Student: The target is a TF-B3 domain-containing protein from Tripterygium wilfordii, possibly just one domain of it.

Target sequence: MAFFEKTLTSTDVEKRLSIPTRCFAHFKGRIEGTHAVGLKVKDDKGQLMTFCCTTRKKGYKKPVFTKGWREYVRRKKLRAGDKIVFQPSGDEDGGVVYKIEAKRRITILGPQVWCNVSDA

Starting minibinder: GQEENDHSPEARLERRALRFAFKQMLRQNPGIAASDENYQTLRAAFRANPEQMDELKRYYLEAQQ

Predicted structure:
């Protein structure tokens, strides 16, 4: 199962989300036979989105999220340093659905905590 | 928890201080969701750090003056 957490880089926010290496096999398997696949993704409120998962044609051919991901970044106003949690949300009929959460590190009177980011 | 042992003065102070801190956090960080999950995350962080919990209680009491 693909599960990852990632602290976002500037490139992730500005262009595309790079998938952690440990998850490559899962996402490349979803792309096999094509160069792209639409992944069904729900946010923390259950809103369904489609993230385009594709490989680069040059270099290491890493799977990345492009369309859909960028819309999510804009809606949540994500920035470098924010964290996402990406995981399966169930697999009952017709395919895999994923869930995404976006969190931001906040310091209040000492402790640092990761809190869910609201919609803009 | 209205029927359990949450009636102690210490438990009441802790709850009030945590809710005050949560409101402060939301005011200072407008991009953060006002959700129970975020409140529980904040609560867990303070409960894991007794010195910081004590500081929060002092801060809350001073703010009530």
């Amino acid at each position: 199962m693909a599960f990852f957490e990632k602290t976002l880089t500037s490139t992730d926010v500005e262009k595309r989300l790079s998938i952690p290496t440990r998850c490559f096999a899962h996402f490349k398997g979803r792309i096999e036979g094509t160069h792209a696949v639409g992944l069904k993704v729900k946010d923390d409120k259950g809103q369904l989105m489609t993230f385009c998962c594709t490989t680069r044609k040059k270099g290491y051919k890493k799977p990345v999220f492009t369309k859909g991901w960028r819309e999510y970044v804009r809606r949540k106003k994500l920035r470098a340093g924010d964290k996402i949690v990406f995981q399966p949300s169930g697999d009952e009929d017709g395919g895999v659905v994923y869930k995404i959460e976006a969190k931001r590190r906040i310091t209040i009177l000492g402790p640092q905590v990761w809190c869910n980011v609201s919609d803009a | 928890g209205q029927e359990e042992n949450d009636h102690s003065p210490e438990a009441r102070l802790e709850r009030r201080a945590l809710r005050f801190a949560f409101k402060q956090m939301l005011r200072q960080n407008p991009g953060i969701a006002a959700s129970d999950e975020n409140y529980q995350t904040l609560r867990a962080a303070f409960r894991a750090n007794p010195e910081q919990m004590d500081e929060l209680k002092r801060y809350y009491l001073e703010a009530q003056q």

Where is the site?

Tutor: Mainly along the target's strands and loops from K103 to S118, with D44 and K45 nearby. All structures and outcomes here are computed, with binding changes reflecting how a structure prediction model rates each variant's interface. Each mutant is compared with the reference, the best design so far.

Student: Take binder mutations I to A at position 32, E to P at 37 and L to M at 42. Loop residue I32 rests against target R104, I106 and C115. In helix 2, E37 forms a salt bridge with target K103 and a hydrogen bond with N116, while L42 grazes I108 and V113.

Tutor: The combination is a predicted loss, with no reliable bound arrangement. Alanine may leave a cavity, and proline removes a charge and can strain a helix, but their effects cannot be separated.

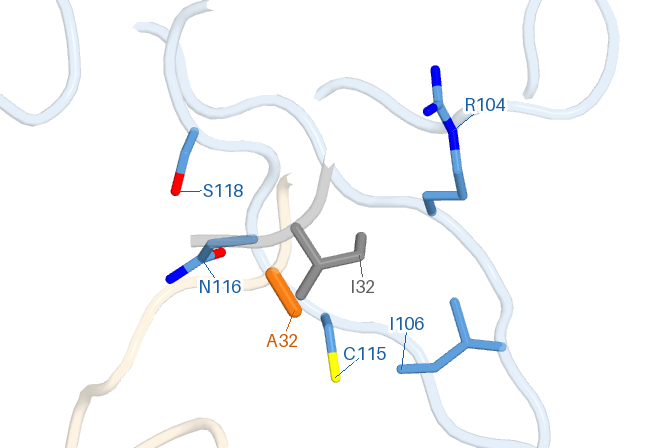
I to A at binder position 32 beside target R104, I106, C115, N116 and S118, with the old side chain gray, the new one orange and target residues blue. Here and below, any dashes link polar atoms that lie close in one sampled model; a bond that most other predictions lack is treated as absent in the text.

Student: What about M to V at 25, R to Q at 47 and Q to A at 52? M25, in helix 1, meets target I106, I108 and C115. R47, in helix 2, has no lasting partner, and Q52, in helix 3, lies against target G110 and P111.

Tutor: No real change is predicted, so the reference stays. The shorter side chains give up target C115 and G110, and the K103 salt bridge disappears, but binder L56 now reaches target L109, perhaps compensating.

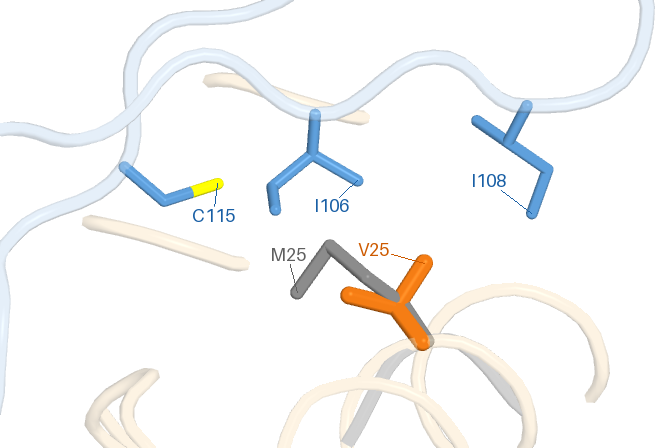
M to V at 25, with target I106, I108 and C115.

Student: Suppose we change M to L at 25, A to E at 33 and Q to K at 52. Loop residue A33 touches target S118 and makes a backbone hydrogen bond with N116.

Tutor: That is expected to help, and all three enter the reference. E33 keeps those contacts and adds a salt bridge to target K45, despite the nearby negative D44. L25 retains target I106, and K52 retains P111. The new charge pair could explain the gain, though it is not tested alone.

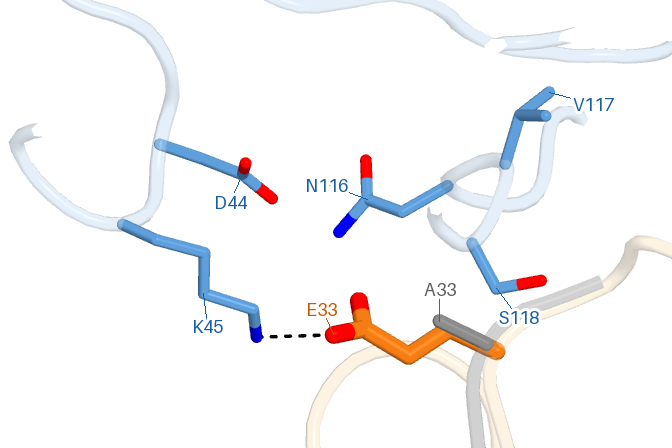
A to E at 33, with target D44, K45, N116, V117 and S118.

Student: And K to G at 52, where the lysine leans on target P111?

Tutor: It is computed to be neutral, and K52 stays. Glycine makes no persistent contact, suggesting that this side chain contributes little.

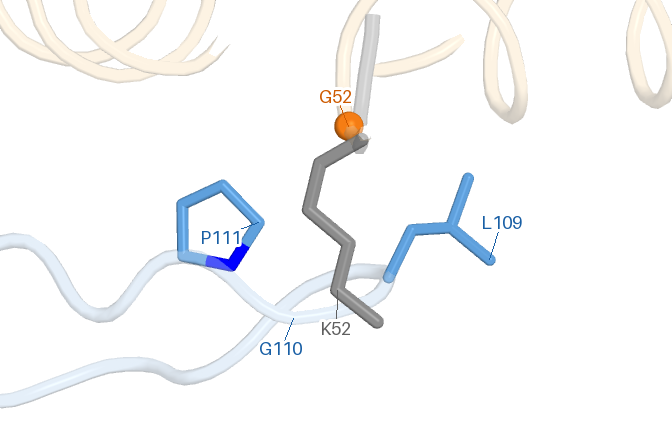
K to G at 52, with target L109, G110 and P111.

Student: How about P to D at 30, a loop position without a stable target contact?

Tutor: The mutation is expected to hurt, and the binder's placement becomes uncertain. Contacts don't explain this, but proline's rigid ring may shape the loop.

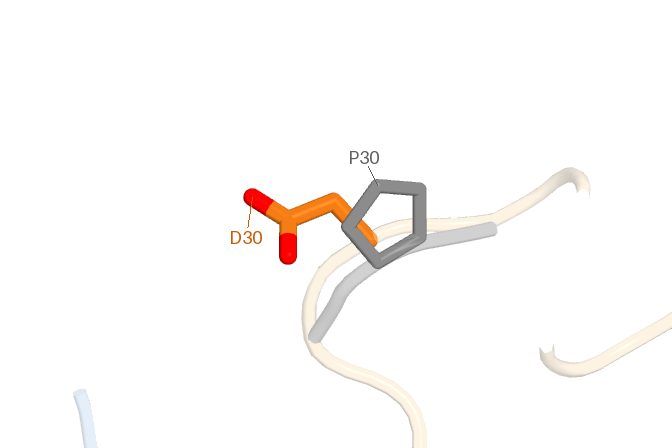
P to D at 30, with no target residue close enough to draw.

Student: N38, in helix 2, nestles against target C115 and N116 and hydrogen-bonds to the N116 backbone. What does N to F at 38 do?

Tutor: It brings a large predicted loss, with no dependable docking. Phenylalanine cannot supply that side-chain hydrogen bond and may also be too bulky.

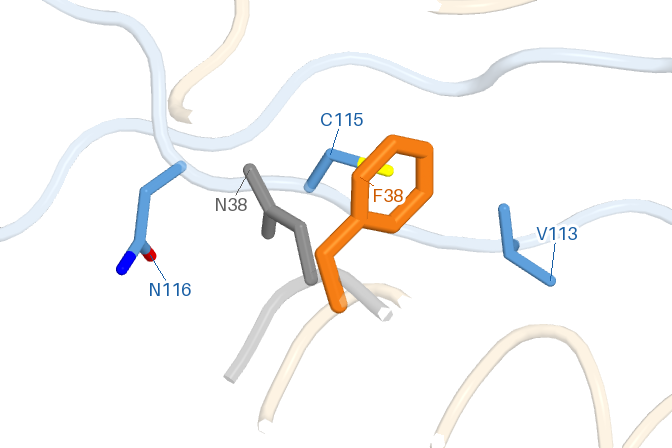
N to F at 38, with target V113, C115 and N116.

Student: And N to G at that position?

Tutor: This is computed to be strongly unfavorable too, again without a settled complex. Since both large and tiny replacements lose, asparagine's particular fit and hydrogen bond probably matter.

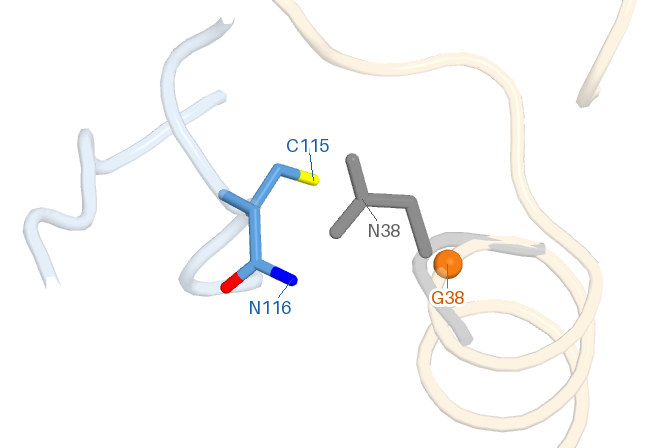
N to G at 38, with target C115 and N116.

Student: Consider F to Y at 46, in helix 2. The ring sits against target I108, L109 and P111.

Tutor: Tyrosine is expected to hurt badly, leaving no trustworthy placement. It adds only a hydroxyl, which may lack room or a hydrogen-bond partner in these nonpolar surroundings.

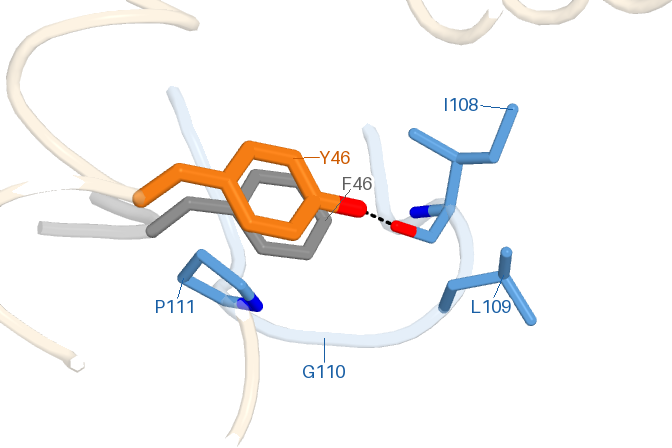
F to Y at 46, with target I108, L109, G110 and P111.

Student: What happens with P to M at 30, the proline with no regular target partner?

Tutor: A loss is predicted, and the binding mode is unresolved. Charged and hydrophobic replacements both do worse, which fits a role for proline in loop shape.

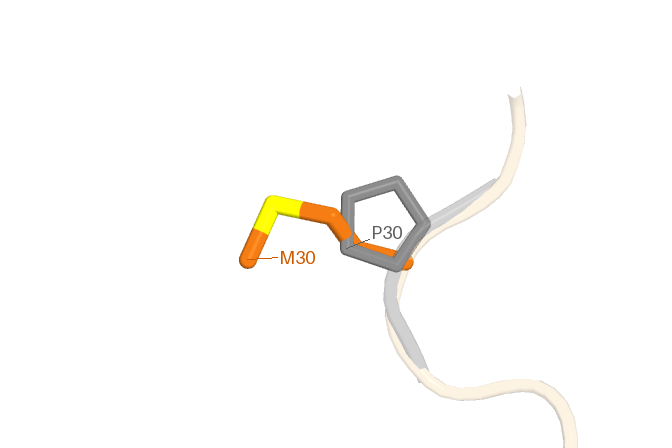
P to M at 30, with no target residue near enough to show.

Student: Take Q to L at 24, in helix 1. The glutamine just brushes target I108.

Tutor: That gives a large predicted gain, and L24 joins the reference. Leucine settles against both I108 and L109 of the target, probably covering their hydrophobic surface better than a polar amide can.

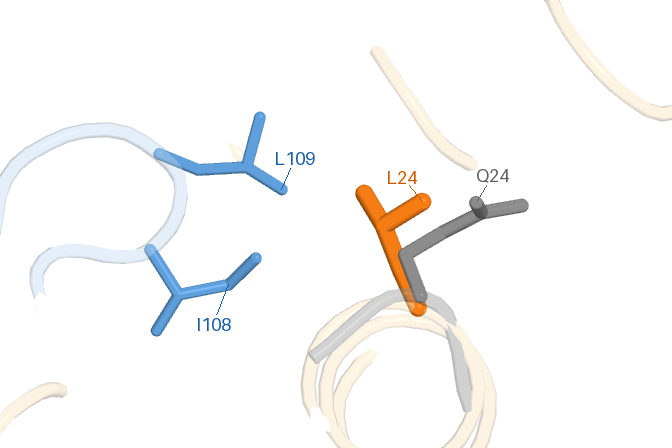
Q to L at 24, with target I108 and L109.

Student: What about L to N at 24, I to D at 32 and E to P at 33? L24 covers target I108 and L109, I32 meets R104, I106 and C115, and E33 bonds with K45 and N116.

Tutor: Together they are computed to be highly unfavorable, with no credible complex. Two hydrophobic contacts turn polar, and proline lacks both glutamate's charge and a backbone NH. Any of these could be responsible.

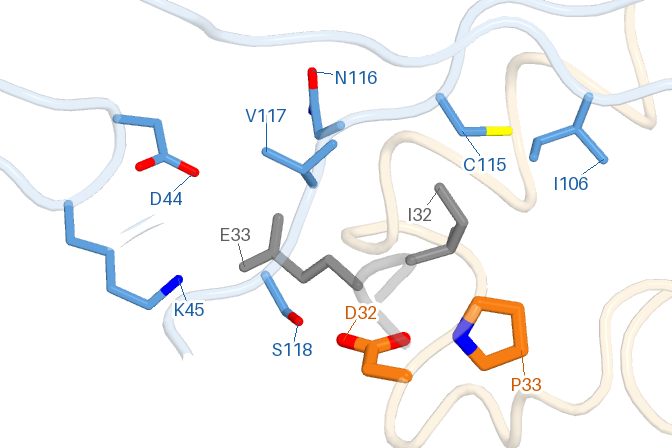
E to P at 33 and I to D at 32, laid onto the earlier design's pose, with target D44, K45, I106, C115 and N116 to S118.

Student: Now L to I at 25, Q to I at 28 and I to A at 32. In this reference L25 contacts target I106 and I108, its helix neighbor Q28 skims I108, and I32 has the same partners.

Tutor: The predicted loss is large, and no clear placement emerges. Every mutant so far that replaces I32 loses, hinting that its bulk matters, though other mutations always accompany it.

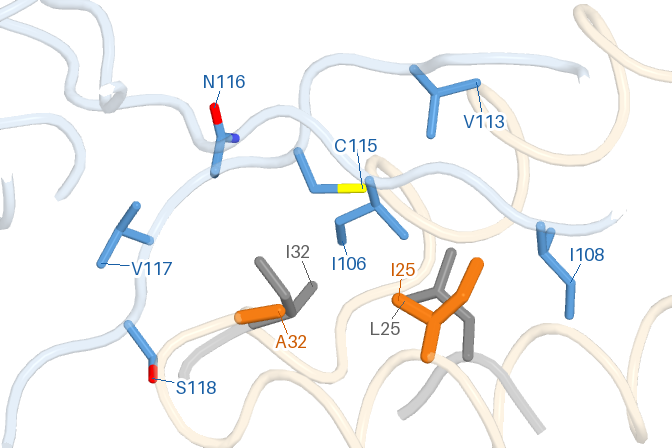
I to A at 32 and L to I at 25, with target I106, I108, V113 and C115 to S118.

Student: And L to R at 25, P to I at 30 and E to K at 33? L25 lies on target I106 and I108, P30 now lightly touches S118, and E33 pairs with K45.

Tutor: This set is expected to hurt greatly, and the docking is uncertain. Arginine would put charge on a hydrophobic patch, the loop loses its proline, and lysine could repel target K45. Their individual shares are unknown.

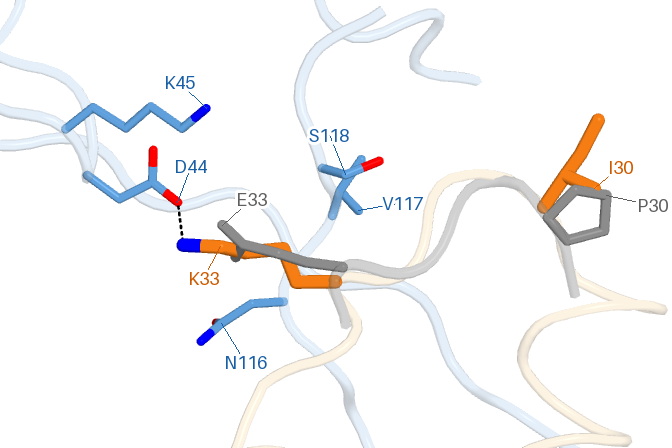
E to K at 33 and P to I at 30, with target D44, K45, N116, V117 and S118.

Student: How does N to S at 29 fare? This loop asparagine rests on target I106.

Tutor: It is computed to be unfavorable. Serine hardly reaches I106, so it is probably too short to preserve the packing.

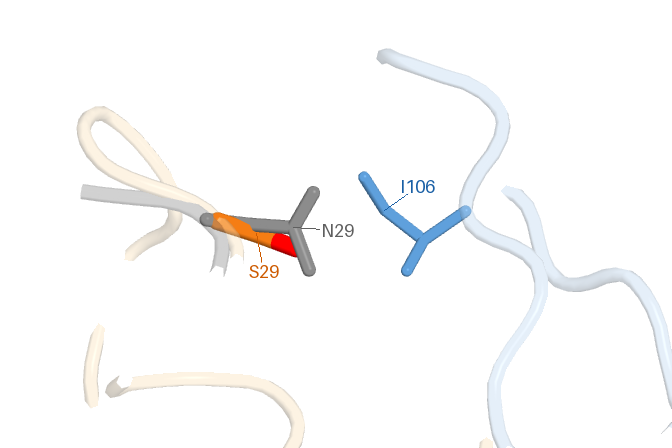
N to S at 29, with target I106.

Student: And T to A at 41, in helix 2, where threonine presses against target V113?

Tutor: A gain is predicted, so the reference takes A41. Alanine only grazes target V113 and W114, so added contact doesn't explain it. It may stabilize the helix or relieve crowding.

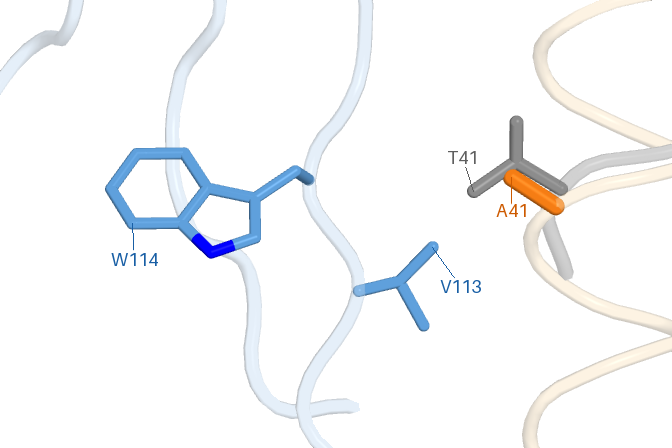
T to A at 41, with target V113 and W114.

Student: What about L to K at 42, which makes only glancing contact with target I108 and V113?

Tutor: That is a heavy predicted loss, with no convincing bound position. Lysine may bury a charge beside hydrophobic residues or disturb the binder's own core.

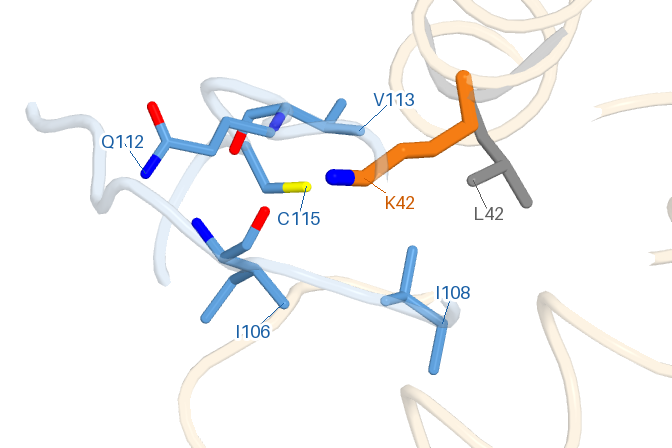
L to K at 42, laid onto the earlier design's pose, with target I106, I108, Q112, V113 and C115.

Student: And L to Y at 24, where leucine spans target I108 and L109?

Tutor: Tyrosine is expected to hurt. It keeps I108 but loses L109, and binder Y59 loses target L109 too. The larger ring probably fits this patch less well.

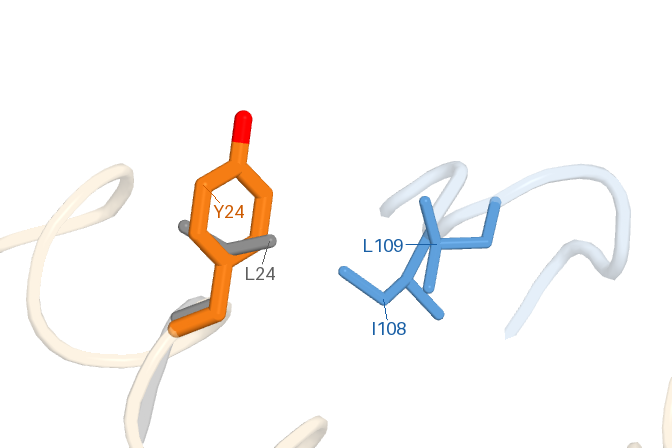
L to Y at 24, with target I108 and L109.

Student: Which design comes out best overall?

Tutor: The one carrying Q to L at 24, M to L at 25, A to E at 33, T to A at 41 and Q to K at 52. It shows a large predicted gain over the start, with a confidently modelled interface.

Final sequence: GQEENDHSPEARLERRALRFAFKLLLRQNPGIEASDENYQALRAAFRANPEKMDELKRYYLEAQQ

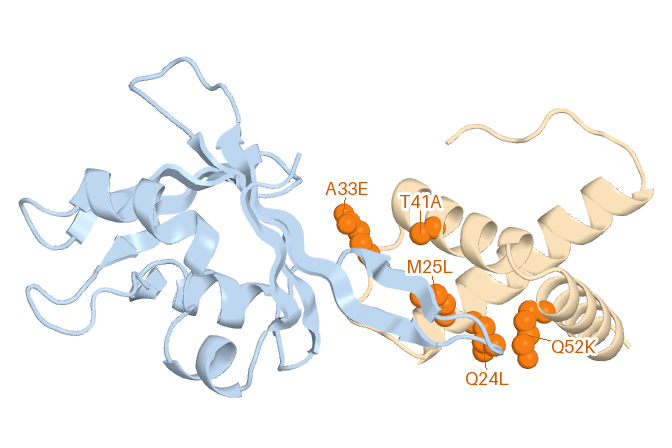
The final complex, with the target pale blue, the binder pale orange and side chains that differ from the start as orange spheres.

Student: So what does this target want from a binder?

Tutor: The predictions favor well-fitted hydrophobic side chains over target I106, I108, L109, P111 and C115: leucine at binder position 24, phenylalanine at 46 and, less directly tested, leucine at 25 and isoleucine at 32. Binder Y59 also covers L109.

Along the target's N116 to S118 stretch, they favor hydrogen bonds from binder N38 and the backbone of residues 31 and 33. Glutamates at 33 and 37 pair with target K45 and K103, though neither is tested alone. Keeping binder P30 and N29 is favored, as is alanine at 41, while 52 is tolerant.

They argue against tyrosine at 24 or 46, lysine at 42, serine at 29, and replacing the proline at 30 or the asparagine at 38.